An arginine at the end of a helix stood out at this site, its long, charged side chain flanked by a methionine and a nearby leucine. It belonged to the target, a DUF615 domain-containing protein from Betaproteobacteria. All structures and effects described here were predicted by computer and judged at the interface, and none was measured.

Target sequence: MIRQVTPQEAKPSKSQRKRAMNHLQDLGEALVTLRDNEFARVKLPERLRDAVVACRLIKAHEAKRRQLQYVGRVMRELDETEFRSVLLQLQKFRPVTVSKANEATPSTSSQTSMFPQAGEKTL

Starting minibinder: MSDEEFERLLYELWQAFQDAYWQWEQIEQGGGSEESEEELERYYERFERLFNLVVEEERRRRAS

Modelled complex:
Amino acid sequence: MIRQVTPQEAKPSKSQRKRAMNHLQDLGEALVTLRDNEFARVKLPERLRDAVVACRLIKAHEAKRRQLQYVGRVMRELDETEFRSVLLQLQKFRPVTVSKANEATPSTSSQTSMFPQAGEKTL
Amino acid sequence: MSDEEFERLLYELWQAFQDAYWQWEQIEQGGGSEESEEELERYYERFERLFNLVVEEERRRRAS
């Protein structure tokens, strides 16, 4: 009795992968979605500021998403001092509280949505 | 915590962000596999734990 295929393709669900990726993008998205008066007060490395400004100007959904991914790559290129400065400044304008679902047991299966571990906000 | 401990926490958070984003980027280039996605989840969980510690300490410093 063979179930046909090895179960190798179904282990991490599409939802789990999306949630992880969405959470990483949330930091870059926070920069892109700052209000204009907030963004004017944030001090960013020039390369990151340029990438964020470009993203904020894009109207088309697909192009904006690709530019947001580029913002994330630029954030990855920041050195430790630059990253620290960006993170702490974001906390002052967007005070992010601890996600409820990533408490002591982030791999708990009781999290049917897996939202907190993937950073999905809508759940 | 001391300033020195907080600086170390921020450095560790930066490292966790680098690891998670690098892994995510590999998957976006079409390299997604069960192993790589599980690894991304582990990097993400570490990042979240460290991030929450940073947020808690920021609140504590702001309150004092």
């Amino acid at each position: 009795m063979i179930r046909q295929v090895t179960p190798q393709e179904a282990k991490p669900s599409k939802s789990q992968r999306k949630r992880a990726m969405n959470h990483l993008q949330d930091l870059g998205e926070a920069l892109v979605t700052l209000r204009d008066n907030e963004f004017a007060r944030v001090k960013l490395p020039e390369r990151l500021r340029d990438a964020v400004v470009a993203c904020r100007l894009i109207k088309a959904h697909e192009a904006k998403r690709r530019q947001l991914q580029y913002v994330g790559r630029v954030m990855r290129e920041l050195d430790e001092t630059e990253f620290r400065s960006v993170l702490l400044q974001l906390q002052k304008f967007r005070p992010v509280t601890v996600s409820k679902a990533n408490e002591a047991t982030p791999s708990t299966s009781s999290q049917t949505s897996m939202f907190p571990q993937a950073g999905e906000k809508t759940l | 915590m001391s300033d020195e401990e907080f600086e170390r926490l921020l450095y560790e958070l930066w490292q966790a962000f680098q690891d998670a984003y690098w892994q995510w980027e590999q998957i976006e280039q079409g390299g997604g596999s069960e192993e790589s996605e599980e690894e991304l989840e582990r990097y993400y969980e570490r990042f979240e734990r460290l991030f929450n510690l940073v947020v808690e300490e920021e609140r504590r410093r702001r309150a004092s």

The two-helix starting design had no reliable predicted placement on the target. Each variant was built on and compared with the template, meaning the best design up to that point.

The first variant changed F to H at position 6 and E to P at position 38, and the predicted effect was neutral. Neither new residue settled against the target, so the starting design remained the template.

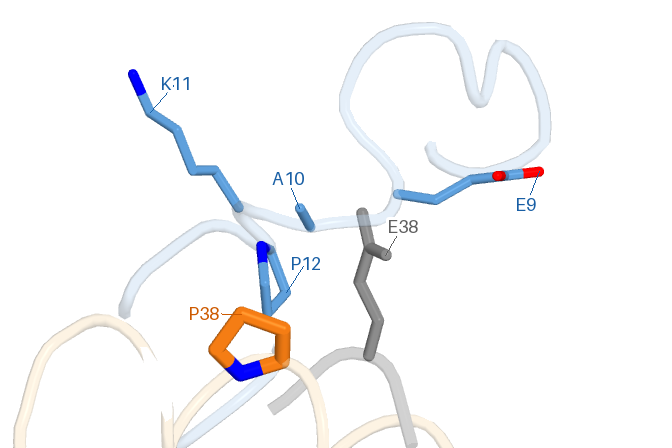
E to P at position 38 is shown near target K11 and P12, with the old side chain gray, the new one orange and target residues blue. Each close-up shows one of several predicted models, with close polar atoms joined by dashes; the discussion ignores those that don't recur across predictions.

Changing L to F at position 40 was computed to be favorable. The binder now had a defined pose, with F40 on its second helix resting against target L24. The larger ring probably helped seat it on this hydrophobic spot. This became the template.

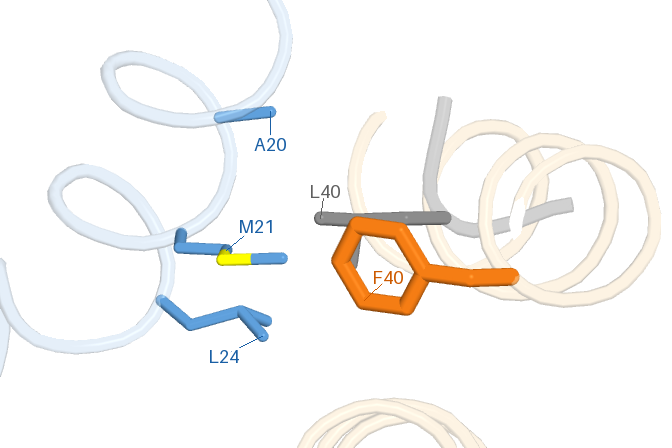
L to F at position 40 is shown with target A20, M21 and L24.

Next came L to V at position 13, W to H at 14, F to L at 17 and Q to V at 18. The predicted effect was strongly negative, and the pose became uncertain. In the template, these first-helix residues L13, W14 and F17 all lay against target F83, and F17 also reached target L24, M75 and R76. Binder W14 and Q18 hydrogen-bonded to the backbone of target L78 and R76, respectively. Shrinking all four probably hollowed out the interface, though no single mutation could be blamed.

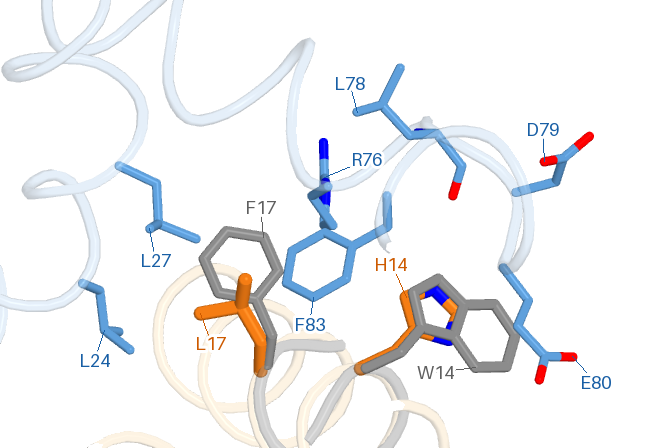
W to H at position 14 and F to L at 17 are overlaid on the template's pose, near target L24, R76, L78 and F83.

V to S at position 55 with E to D at 58 gave a better predicted binder. Binder V55 had only grazed target Q91, whereas serine hydrogen-bonded to it, a natural match for an amide. Position 58 shifted from target Q91 to L88. Binder L13 also gained contact with target L87, and binder F51 with target V96. Both mutations were carried forward.

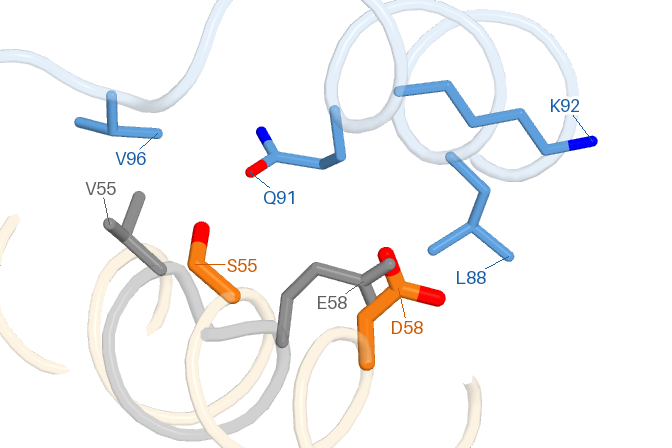
V to S at position 55 and E to D at 58 are shown with target L88, Q91, K92 and V96.

With Q to G at position 18 and W to M at 24, the design was expected to be a much weaker binder and had no dependable pose. Glycine removed the side chain that bonded to the backbone of target R76, and it also tends to destabilize helices. Methionine replaced the broad ring that had leaned on target M21. Either could have been responsible.

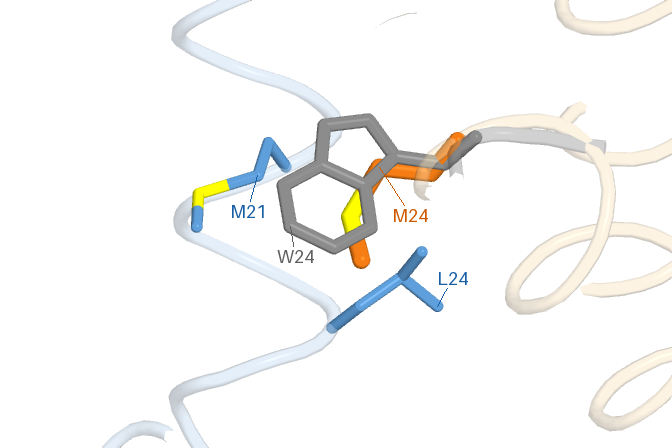
W to M at position 24 is overlaid on the template's pose, beside target M21 and L24.

E to D at position 7 plus E to K at 25 was computed to be highly unfavorable. No convincing pose remained. Binder E7 had only brushed target R84, but E25 had formed a salt bridge with target R76. Placing a positive charge beside that arginine was the likelier problem.

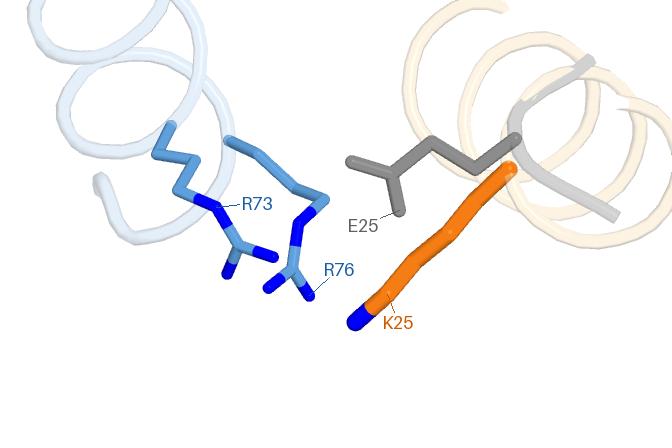
E to K at position 25 is shown with target R73 and R76.

Changing E to N at position 41 and R to Y at 62 was predicted to be very harmful. The binder lost its defined placement, although E41 had merely rested on target P12 and R62 had skimmed target Q91 and K92. Such modest contacts did not explain the drop.

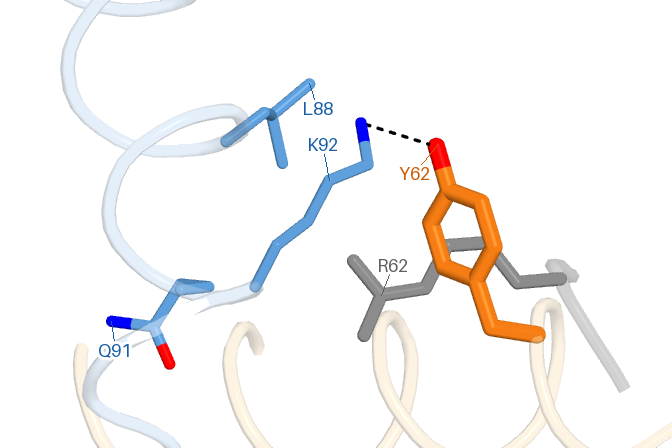
R to Y at position 62 is shown with target L88, Q91 and K92.

Another variant combined L to I at position 10, E to K at 37 and 38, and F to V at 51. It was a far poorer predicted binder, without a trustworthy pose. Binder L10 had lain against target R84 and L88, and E37 had paired with target R17, which lysine would tend to repel. Binder E38 had no lasting contact. Valine was probably too short to replace binder F51 among target L27, L87 and V96, but the effects could not be separated.

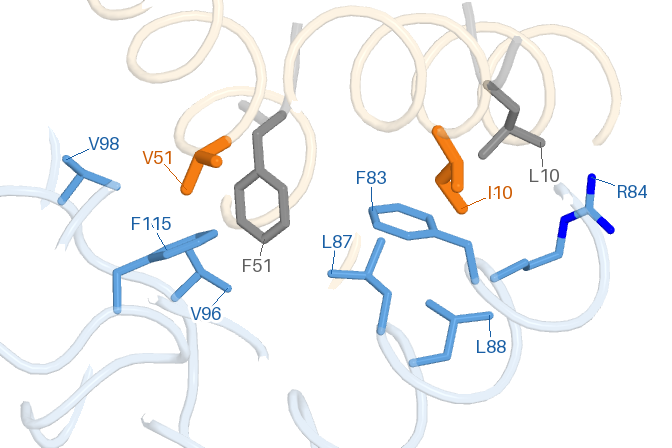
F to V at position 51 and L to I at 10 are shown with target R84, L87, L88 and V96.

For E to H at position 41 with F to N at 51, the predicted effect was sharply negative. The pose again became unreliable. Histidine replaced the glutamate on target P12, while asparagine put a small polar group where the ring had met target L27, L87 and V96, plausibly a poor fit for that hydrophobic patch.

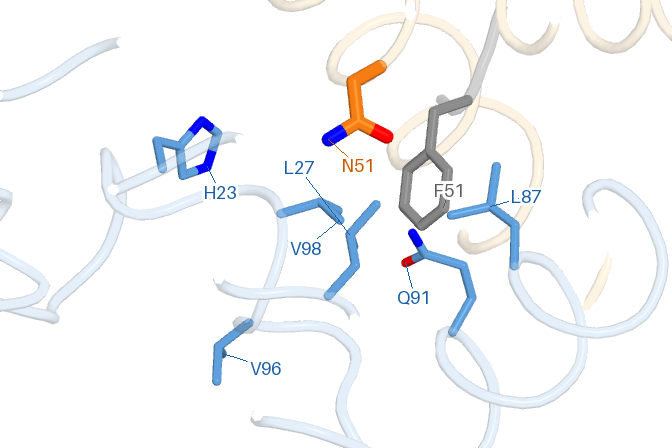
F to N at position 51 is shown with target L27, L87 and V96.

F to A at position 6, on its own, was computed to be strongly unfavorable. The pose was lost even though the ring had made only glancing contact with target L88, so the contacts offered little explanation. Histidine here had been neutral earlier, but in a design with no pose to lose.

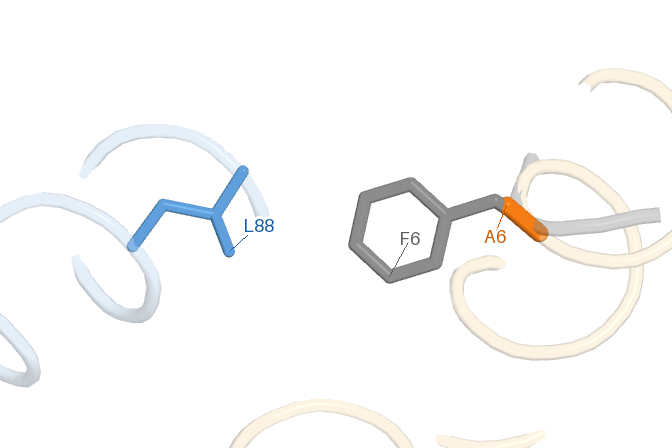
F to A at position 6 is overlaid on the template's pose, near target L88.

Changing F to V at position 40 was predicted to be harmless. Valine gave up the ring's contacts with target A20 and L24. Binder L13 left target L87, and binder E48 replaced Y44 as hydrogen-bond partner to target H23, perhaps compensating in part. The template stayed as it was.

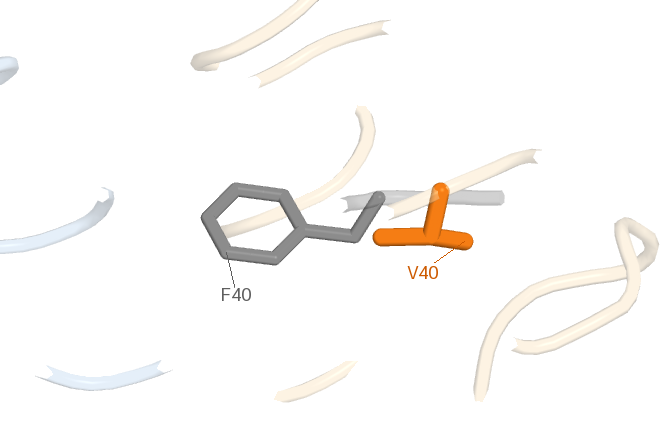
F to V at position 40 is shown with the template laid onto the new pose and no target residue close enough to draw.

E to D at position 38 with F back to L at 40 made little predicted difference. Leucine kept target A20 but lost L24, and the aspartate just reached target Q16. Binder E41 and Y44 picked up target Q16 and R19, respectively. The ring that had first helped establish a pose now seemed dispensable, although the template retained it.

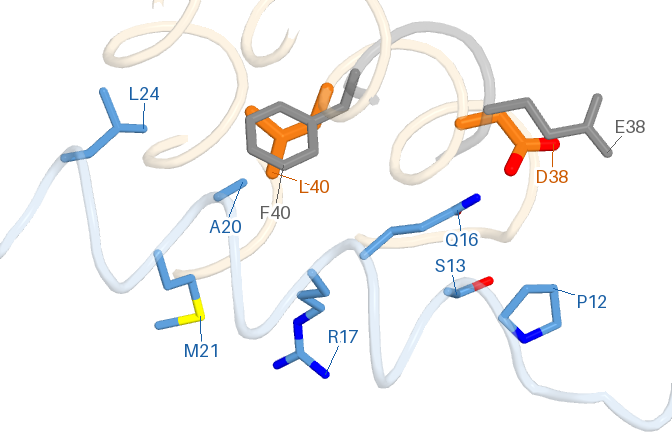
F to L at position 40 and E to D at 38 are shown with target Q16, A20 and L24.

E to D at position 7 returned, this time with W to D at 22, and the variant was expected to be a much stronger binder. Binder D7 turned a marginal contact with target R84 into a salt bridge. D22 paired with target R76, taking over from binder E25, where the tryptophan had made no stable contact. Binder Y21 moved from target L24 to R73 and hydrogen-bonded to the backbone of target Q69 and R73. Acids facing arginines probably drove the gain, which also suggested that lysine had been the trouble in the earlier variant containing D7. This became the template.

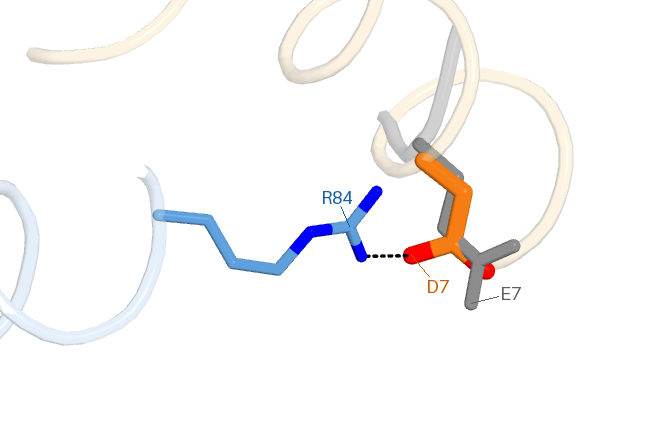
E to D at position 7 is shown with target R84.

The single mutation D to M at position 7 gave a much poorer predicted binder. Methionine could not form the salt bridge to target R84, and no reliable pose survived. This supported a role for the negative charge.

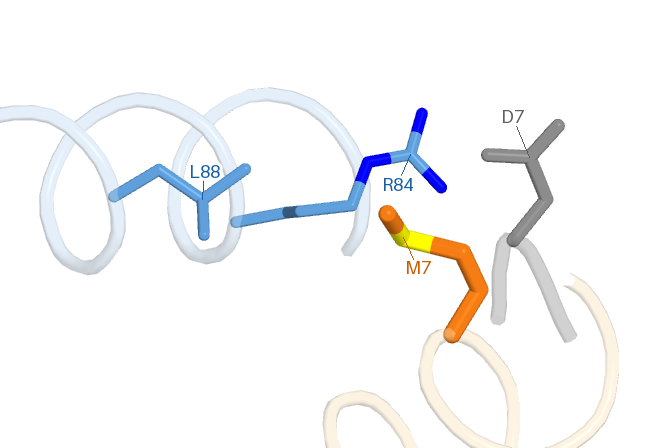
D to M at position 7 is shown with target R84 and L88.

Together, D to E at position 22, E to H at 34, E to Q at 41 and F to V at 51 were predicted to be very harmful. Binder E22 kept its charge but hardly reached target R76, which paired with binder E25 again, and binder Y21 lost its bond to target Q69. H34 lost a faint contact with target R17, while Q41 traded marginal contacts for others. V51 no longer reached target L27, L87, V96 or F115. The changes at 22 and 51 looked the most costly.

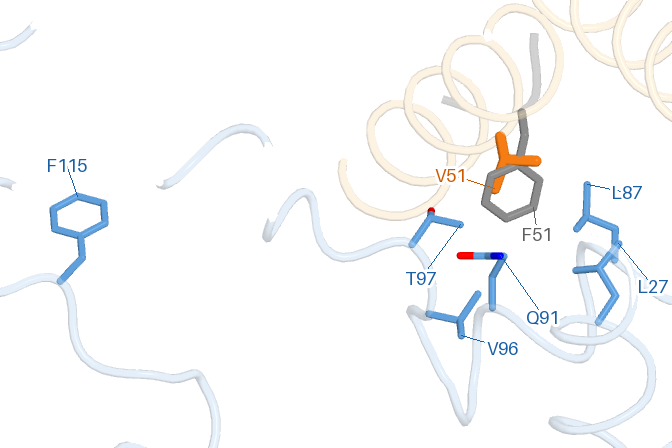
F to V at position 51 is shown with target L27, L87, V96 and F115.

E to Y at position 48 with E to S at 56 was computed to be roughly neutral. Tyrosine found target V98 and S99, where glutamate had had no steady partner, and position 56 stayed out of contact. Binder L13, F40 and F51 lost target L87, M21 and F115, respectively, possibly canceling the gain. Neither mutation was kept.

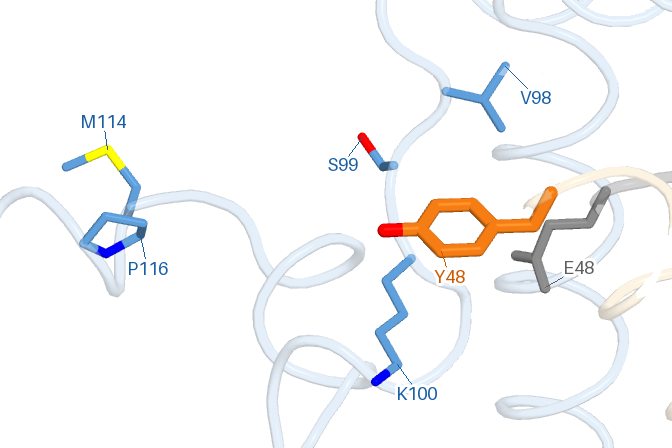
E to Y at position 48 is shown with target V98 and S99.

Changing E to W at position 37, E to F at 41, E to M at 48 and F to L at 51 had a positive predicted effect. Binder W37 lay against target R17 and M21, giving up a salt bridge, but binder E34 now paired with R17 instead. F41 covered target P12, R17 and A20, which glutamate had at most grazed, and M48 reached target H23. Binder R62 also bonded to the backbone of target L88. Meanwhile, binder L51 only brushed target L87 and V96, and binder F47 loosened from target L24. The added nonpolar packing probably outweighed these losses, and all four mutations entered the template.

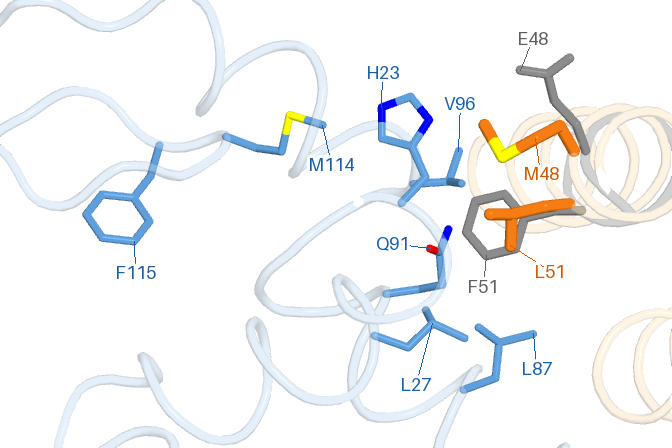
F to L at position 51 and E to M at 48 are shown with target H23, L27, L87 and V96.

V to E at position 54 with R to N at 62 was expected to yield a far weaker binder. Glutamate reached target L87 better than valine had and hydrogen-bonded to target Q91, but it placed a charge against a leucine. The short asparagine lost arginine's contacts with target L88 and K92, and binder W24 lost its bond to target M21 and its contact with Q69. Extra contacts at one position evidently did not ensure a better interface.

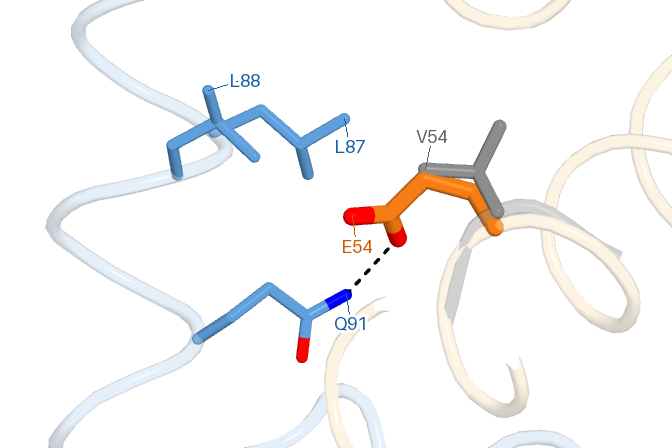
V to E at position 54 is shown with target L87, L88 and Q91, with the template laid onto the new pose.

E to Q at position 28 with F to Y at 47 was predicted to be helpful. Glutamine rested on target M21 as glutamate had, but without the charge. Tyrosine settled against target L24, which phenylalanine had only skimmed, while binder L13 lost target L87. Either mutation could have supplied the gain, and both were kept.

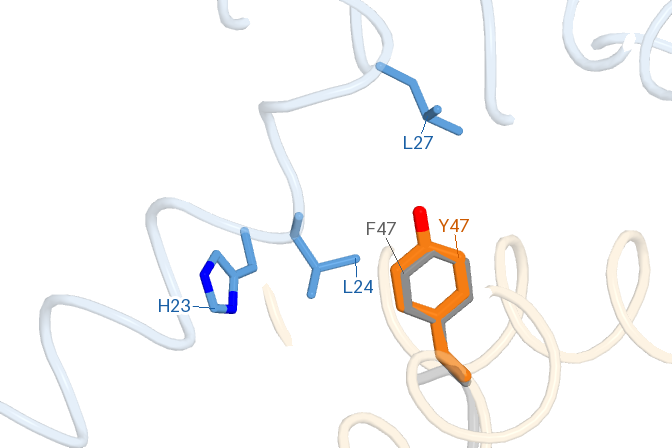
F to Y at position 47 is shown with target H23, L24 and L27.

That variant was the best overall, a far better predicted binder than the start, with a confidently modelled interface.

Final sequence: MSDEEFDRLLYELWQAFQDAYDQWEQIQQGGGSEESWEEFFRYYERYMRLLNLVSEEDRRRRAS

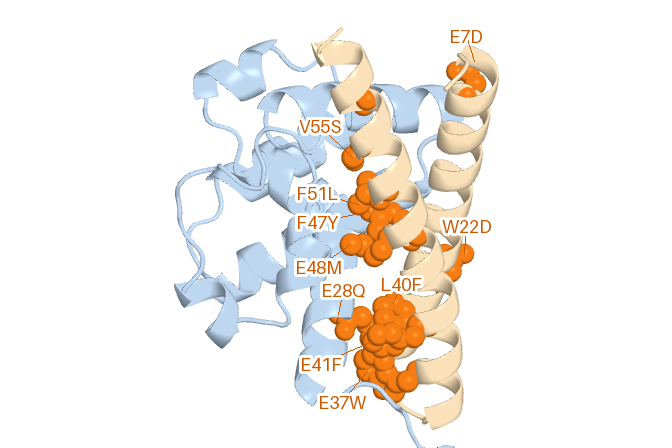
The final complex is shown with the target pale blue, the binder pale orange and side chains that differ from the start as orange spheres.

Overall, the predictions favored a hydrophobic center bordered by acids facing the target's arginines. Binder W14, F17, Y21 and W24 supplied large rings over the surface running from target F83 to L24 and M21, and Q18 bonded to the backbone of target R76, although none of these was tested alone. Aspartates at binder positions 7 and 22 suited target R84 and R76, while glutamates at 25 and 34 met target R73 and R17.

On the binder's second helix, the predictions favored aromatics at 37, 41 and 47, methionine at 48, phenylalanine or leucine at 51, a small hydrogen-bonding residue at 55 and arginine at 62, mostly on evidence from combined mutations. Position 40 became tolerant once the pose was established. The changes to avoid were alanine at 6 and methionine in place of the acid at 7. Less certainly, they also included lysines facing target arginines, smaller residues in the aromatic center, valine or asparagine at 51, and a charge at 54.